A tryptophan near the N-terminus is the most distinctive residue of this site on a MarR family winged helix-turn-helix transcriptional regulator from an unclassified Nonomuraea. From there the surface runs along a helix of aliphatic and acidic side chains to an arginine-rich region. All structures and outcomes here are computed from models of the interface, not measured.

Target sequence: MDDSAWHIEEASLVLVEATLDAMAALGDLSVPRLRVLLAVDRHGPMNLRSLAGRLDMSLSAAGRVVDRLDTAGLLSRAPAAHSRREIRITTTPAGREVLERLRAARRQRIGQALEKLAPDDHATLVRVLRRLTEAADS

The starting binder, three helices in 87 residues: SEEEDELDPFFELRRVDRILRKILRRLVRSGDDDDDDDVESARQALSNRRRFVDALRSVYYRQAESGNDDAESFNEAMREVVRRHRR

Names such as W6, that tryptophan, always mean target residues; binder residues go by position.

The first mutant changes D to E at position 5, K to L at position 22 and Y to E at position 60. The aspartate pairs with R103, the lysine hydrogen-bonds to the A135 backbone, and the tyrosine lies against V31, P32 and R35. Computed binding goes down sharply. No reliable pose emerges, so the cause cannot be traced.

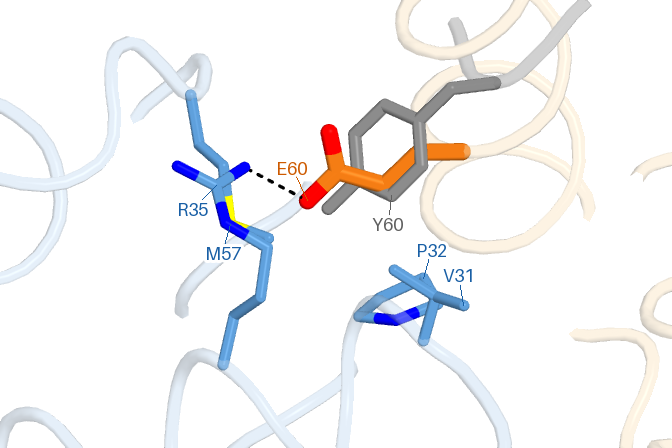
Y to E at position 60 near V31, P32 and R35, with the old side chain gray, the new orange and target residues blue. Here and below, any dashes link polar atoms that lie close in one sampled model; the text follows the consensus of the predictions, so the two can differ.

Next come F to Y at position 10, D to I at position 69 and A to R at position 71, where the originals respectively touch R35, pair with R33 and R68, and nestle against D28, L29 and S30. This is expected to be a much weaker binder. Its placement is uncertain, but isoleucine cannot form salt bridges, and arginine may crowd the target's loop.

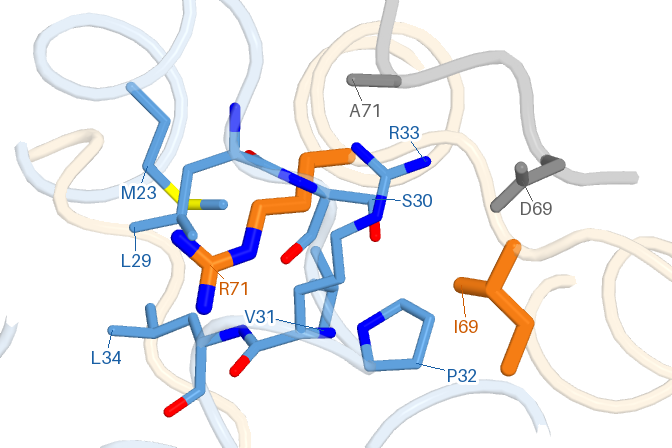
D to I at position 69 and A to R at position 71, laid onto the earlier pose near S30 and R33.

Another mutant has E to L at position 2, whose backbone bonds to R42, plus K to R at position 22 and Y to V at position 60, beside A135 and P32 respectively. It is predicted to bind worse, and without a trustworthy pose the reason stays open.

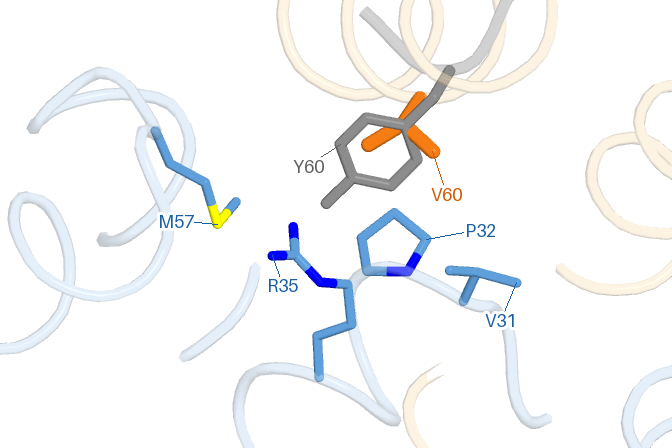
Y to V at position 60, near V31, P32 and R35.

E to K at position 4, L to A at position 7 and R to M at position 57 replace a glutamate grazing R42, a leucine against L38, L102 and R103, and an arginine paired with D56. Together they are predicted to impair binding severely. The model settles on no dependable arrangement to explain it.

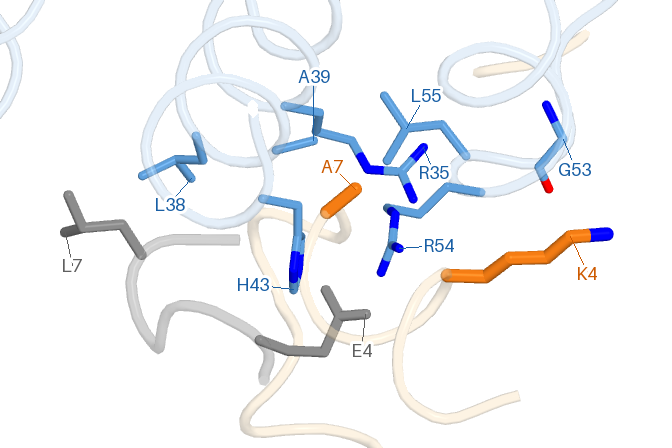
E to K at position 4 and L to A at position 7, laid onto the earlier pose near R35 and L38.

That glutamate and leucine change again, E to D at position 4 and L to D at position 7, alongside S to R at position 41, which hydrogen-bonds to W6. Computed binding hardly moves, and the start remains the working design. The pose shifts, and position 7 now hydrogen-bonds to H43, suggesting that the binder's N-terminal loop can settle in more than one way.

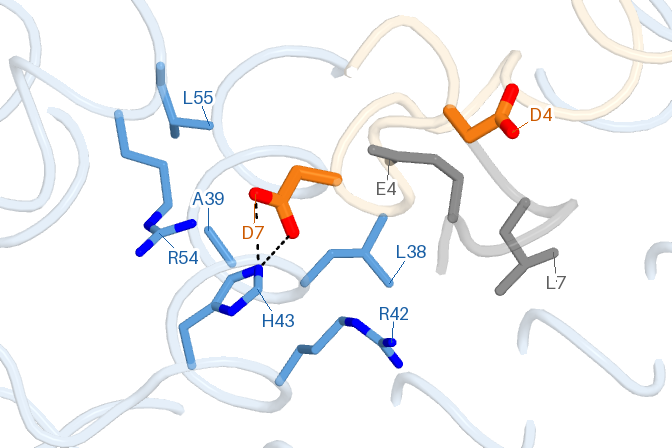
E to D at position 4 and L to D at position 7 near R42 and H43, with the old binder laid onto the new pose.

R to K at position 57, Y to L at position 60 and R to Y at position 86 alter the partners of D56, of V31, P32 and R35, and of E10 and E17. The mutant is predicted to bind far more weakly. No pose is credible, though losing charge pairing with those glutamates could contribute.

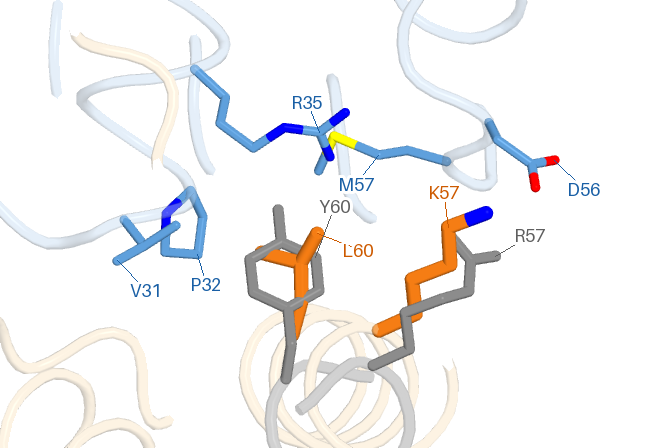
R to K at position 57 and Y to L at position 60, near R35 and D56.

With E to D at position 2, S to W at position 41 and R to N at position 86, the residues bonding to R42, W6 and the E10 and E17 pair all change. Computed binding goes down. The docking is too uncertain to show why.

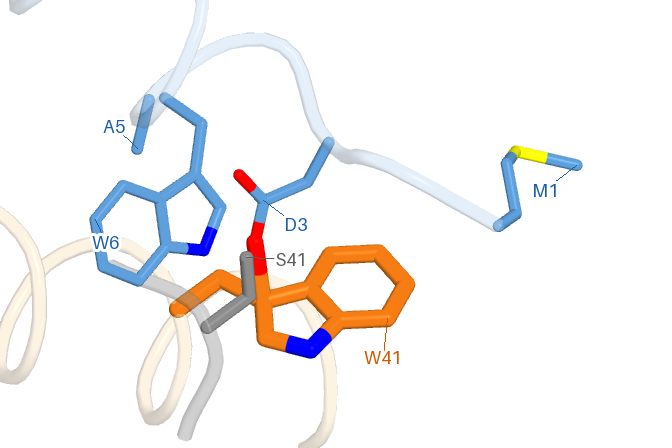
S to W at position 41, near A5 and W6.

Then come E to Y at position 3, which touches H43, R to Y at position 15, paired with D137, and R to T at position 57, paired with D56. Predicted binding is about the same, and the edits are not kept. Position 15 merely brushes T133 and the others lose steady contact, so both salt bridges look dispensable.

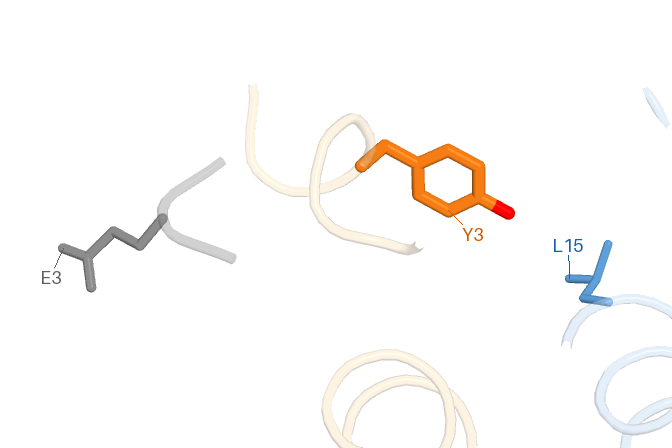
E to Y at position 3, with L15 drawn and the old binder laid onto the new pose.

The next mutant makes S to N at position 41, A to P at position 71 and M to F at position 78. The old residues meet W6, the D28 to S30 loop, and L20 and V31, respectively. It is predicted to bind better and becomes the working design. The asparagine moves to M1, while proline and phenylalanine keep their predecessors' partners. Proline may steady the start of the third helix and the ring may fill hydrophobic space, but their shares cannot be separated.

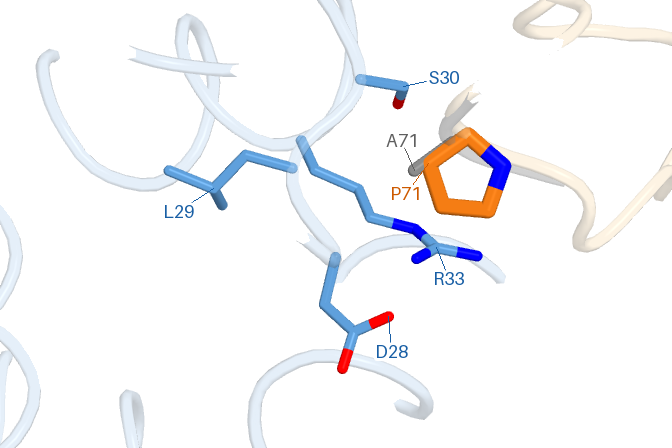
A to P at position 71, beside D28, L29 and S30.

On this background come R to E at position 57, now without a steady partner, A to F at position 64, against P32, and H to Y at position 85, which contacts E9 and L13. A weaker binder is expected. The tyrosine keeps those contacts and the phenylalanine reaches M57, A61 and V65, yet position 63 leaves P32. Perhaps the bulk displaces the second helix.

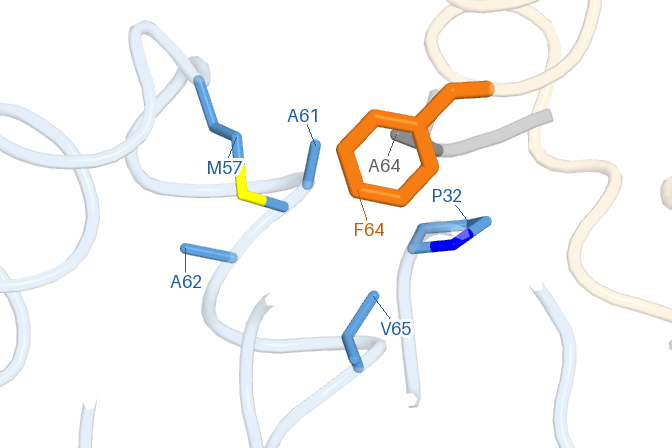
A to F at position 64, among P32, M57, A61 and V65.

P to I at position 9 replaces a residue that only skims V16, V31 and L34. This edit is predicted to improve binding and is carried forward. Isoleucine rests on V16 and T19, probably filling nonpolar space that proline cannot reach.

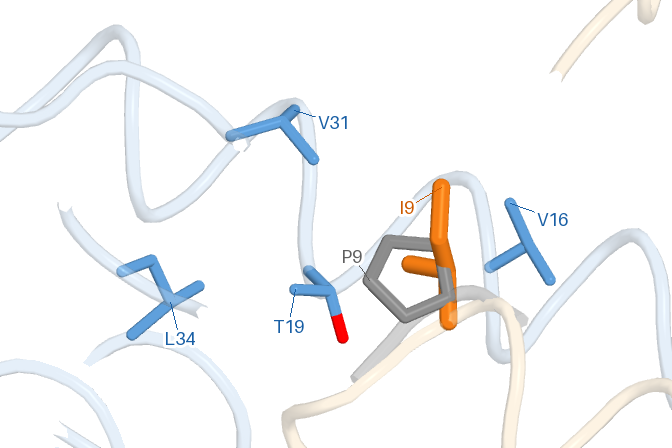
P to I at position 9, near V16, T19 and V31.

V to T at position 16 and F to N at position 52 change residues against S12 and L13, while Y to E at position 60 again removes the ring beside V31, P32 and R35. Computed binding goes up, and all three join the working design. Threonine hydrogen-bonds to S12, asparagine has no steady partner, and glutamate keeps those three neighbours while forming a salt bridge with R35. Charge pairing plausibly helps, but the first mutant also had this glutamate, so its companions or background evidently matter.

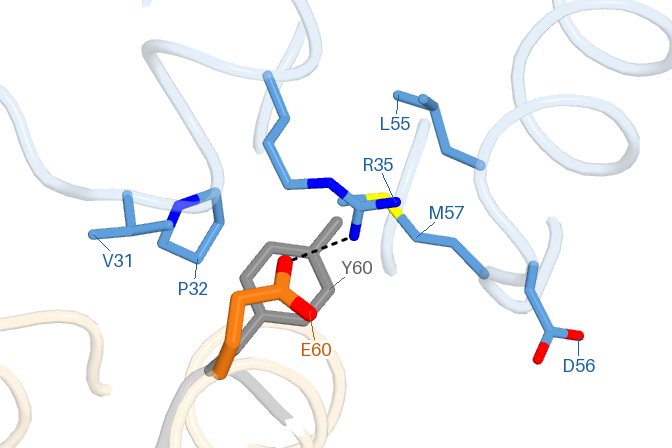
Y to E at position 60, beside V31, P32 and R35.

Next are Y to R at position 61, barely reaching D56, A to L at position 64, against P32 and M57, and H to Y at position 85, now among W6, E9, E10 and L13. The mutant is predicted to bind more weakly. Leucine adds A61, but arginine finds no partner and tyrosine only grazes L13. Losing the histidine's contacts, or crowding at position 64, could be responsible.

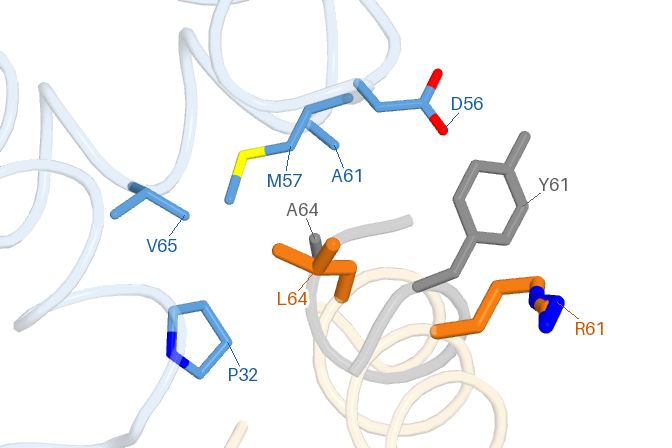
Y to R at position 61 and A to L at position 64, near P32, D56 and M57.

H to Y at position 85, beside W6 and E10, recurs with E to I at position 12, against L15, and R to L at position 15, which has no steady contact. These edits are predicted to impair binding. Isoleucine spreads across S12, L15 and V16, and leucine brushes A136. Tyrosine stays packed this time, but the hydrogen bonds to E10 and from position 16 to S12 disappear, possibly outweighing the added packing.

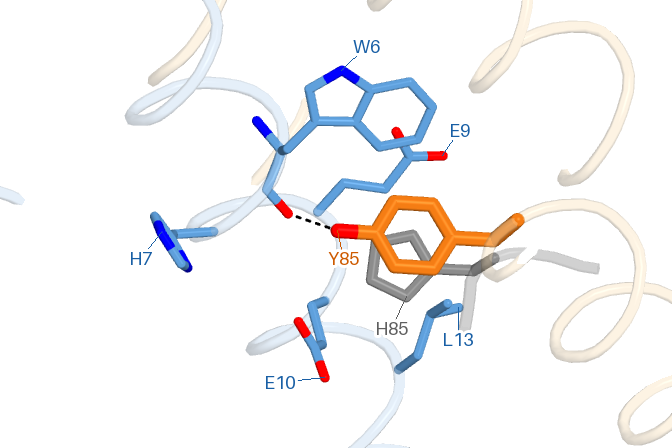
H to Y at position 85, among W6, E9, E10 and L13.

E to M at position 3, L to S at position 20 and A to F at position 64 replace residues touching R103, A5 and I8, and P32 and M57, respectively. Computed binding goes down steeply. Methionine loses contact, and serine bonds to E9 but gives up I8, likely exposing hydrophobic surface. Phenylalanine again reaches A61 and V65 as position 63 leaves P32.

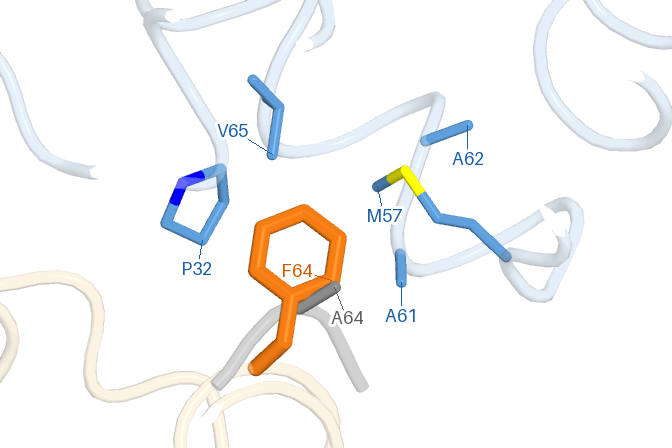
A to F at position 64, near P32, M57, A61 and V65.

Another mutant combines E to V at position 6, paired with R107, I to L at position 9, against V16, T19, L20 and V31, and E to D at position 65, hydrogen-bonded to S58. It is predicted to bind much worse. Valine and leucine hold no steady contacts, and the shorter aspartate trades S58 for a salt bridge with R64. Shape, beyond hydrophobicity, may matter at position 9.

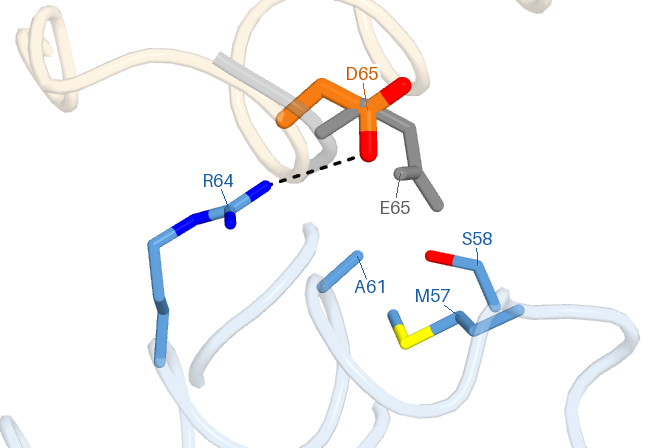
E to D at position 65, near S58 and R64.

F to L at position 78 removes a ring lying across L13, V16, E17 and L20. The result is expected to be a weaker binder. Leucine keeps the others but misses L13, suggesting that this patch needs the ring's reach.

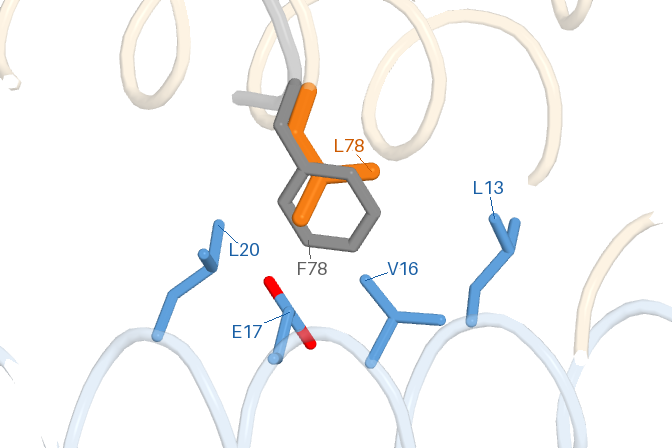
F to L at position 78, against L13, V16, E17 and L20.

E to G at position 6, D to N at position 8 and R to L at position 49 change residues that contact R106 and R107, graze L38, and lie against E9, respectively. The mutant is predicted to bind more tightly and becomes the working design. Glycine's backbone hydrogen-bonds to T19, asparagine still grazes L38, and leucine stays on E9, adding a backbone hydrogen bond. Glycine may let the loop settle differently, though no edit is tested alone.

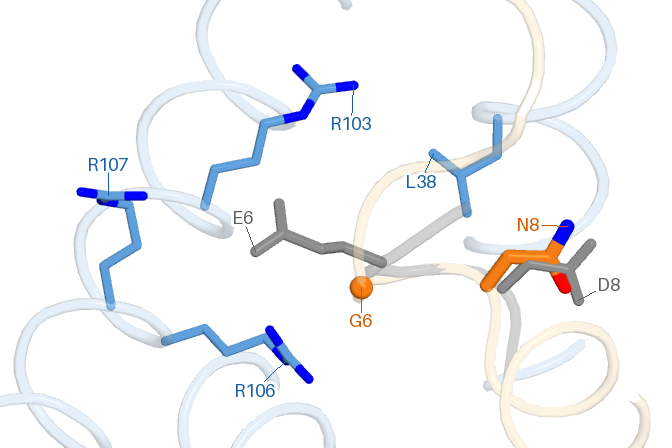
E to G at position 6 and D to N at position 8, near L38, R106 and R107.

That mutant is the best overall, predicted to bind far better than the start: SEEEDGLNIFFELRRTDRILRKILRRLVRSGDDDDDDDVENARQALSNLRRNVDALRSVEYRQAESGNDDPESFNEAFREVVRRHRR

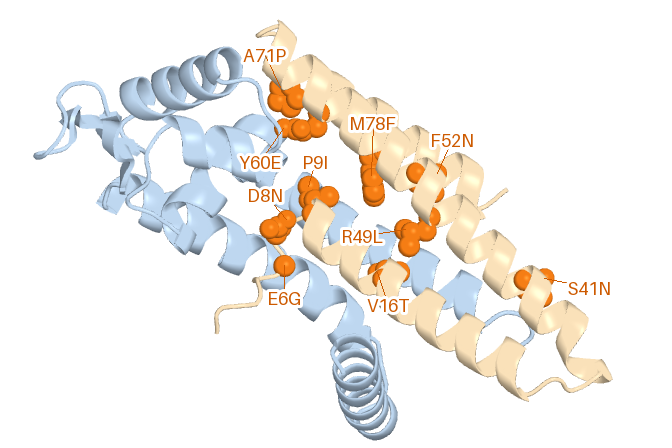
The final complex, target pale blue and binder pale orange, with side chains changed from the start as orange spheres.

The predictions favor well-fitted hydrophobic side chains along the target's first helix. The firmest evidence, from single edits, is for isoleucine at position 9 against V16 and T19, and phenylalanine at position 78 across L13 to L20. Grouped edits more tentatively support leucine at position 20 on I8 and histidine at position 85 by W6 and E10.

Around the target's arginines, the favored design places glutamate at position 60 against R35 and aspartate at position 69 between R33 and R68. It also has glutamate at position 65 reaching S58, alanine at position 64, proline at position 71 and glycine at position 6. The predictions argue against shrinking position 78 to leucine and, less surely, against bulk at position 64, tyrosine at position 85, serine at position 20 and leucine at position 9.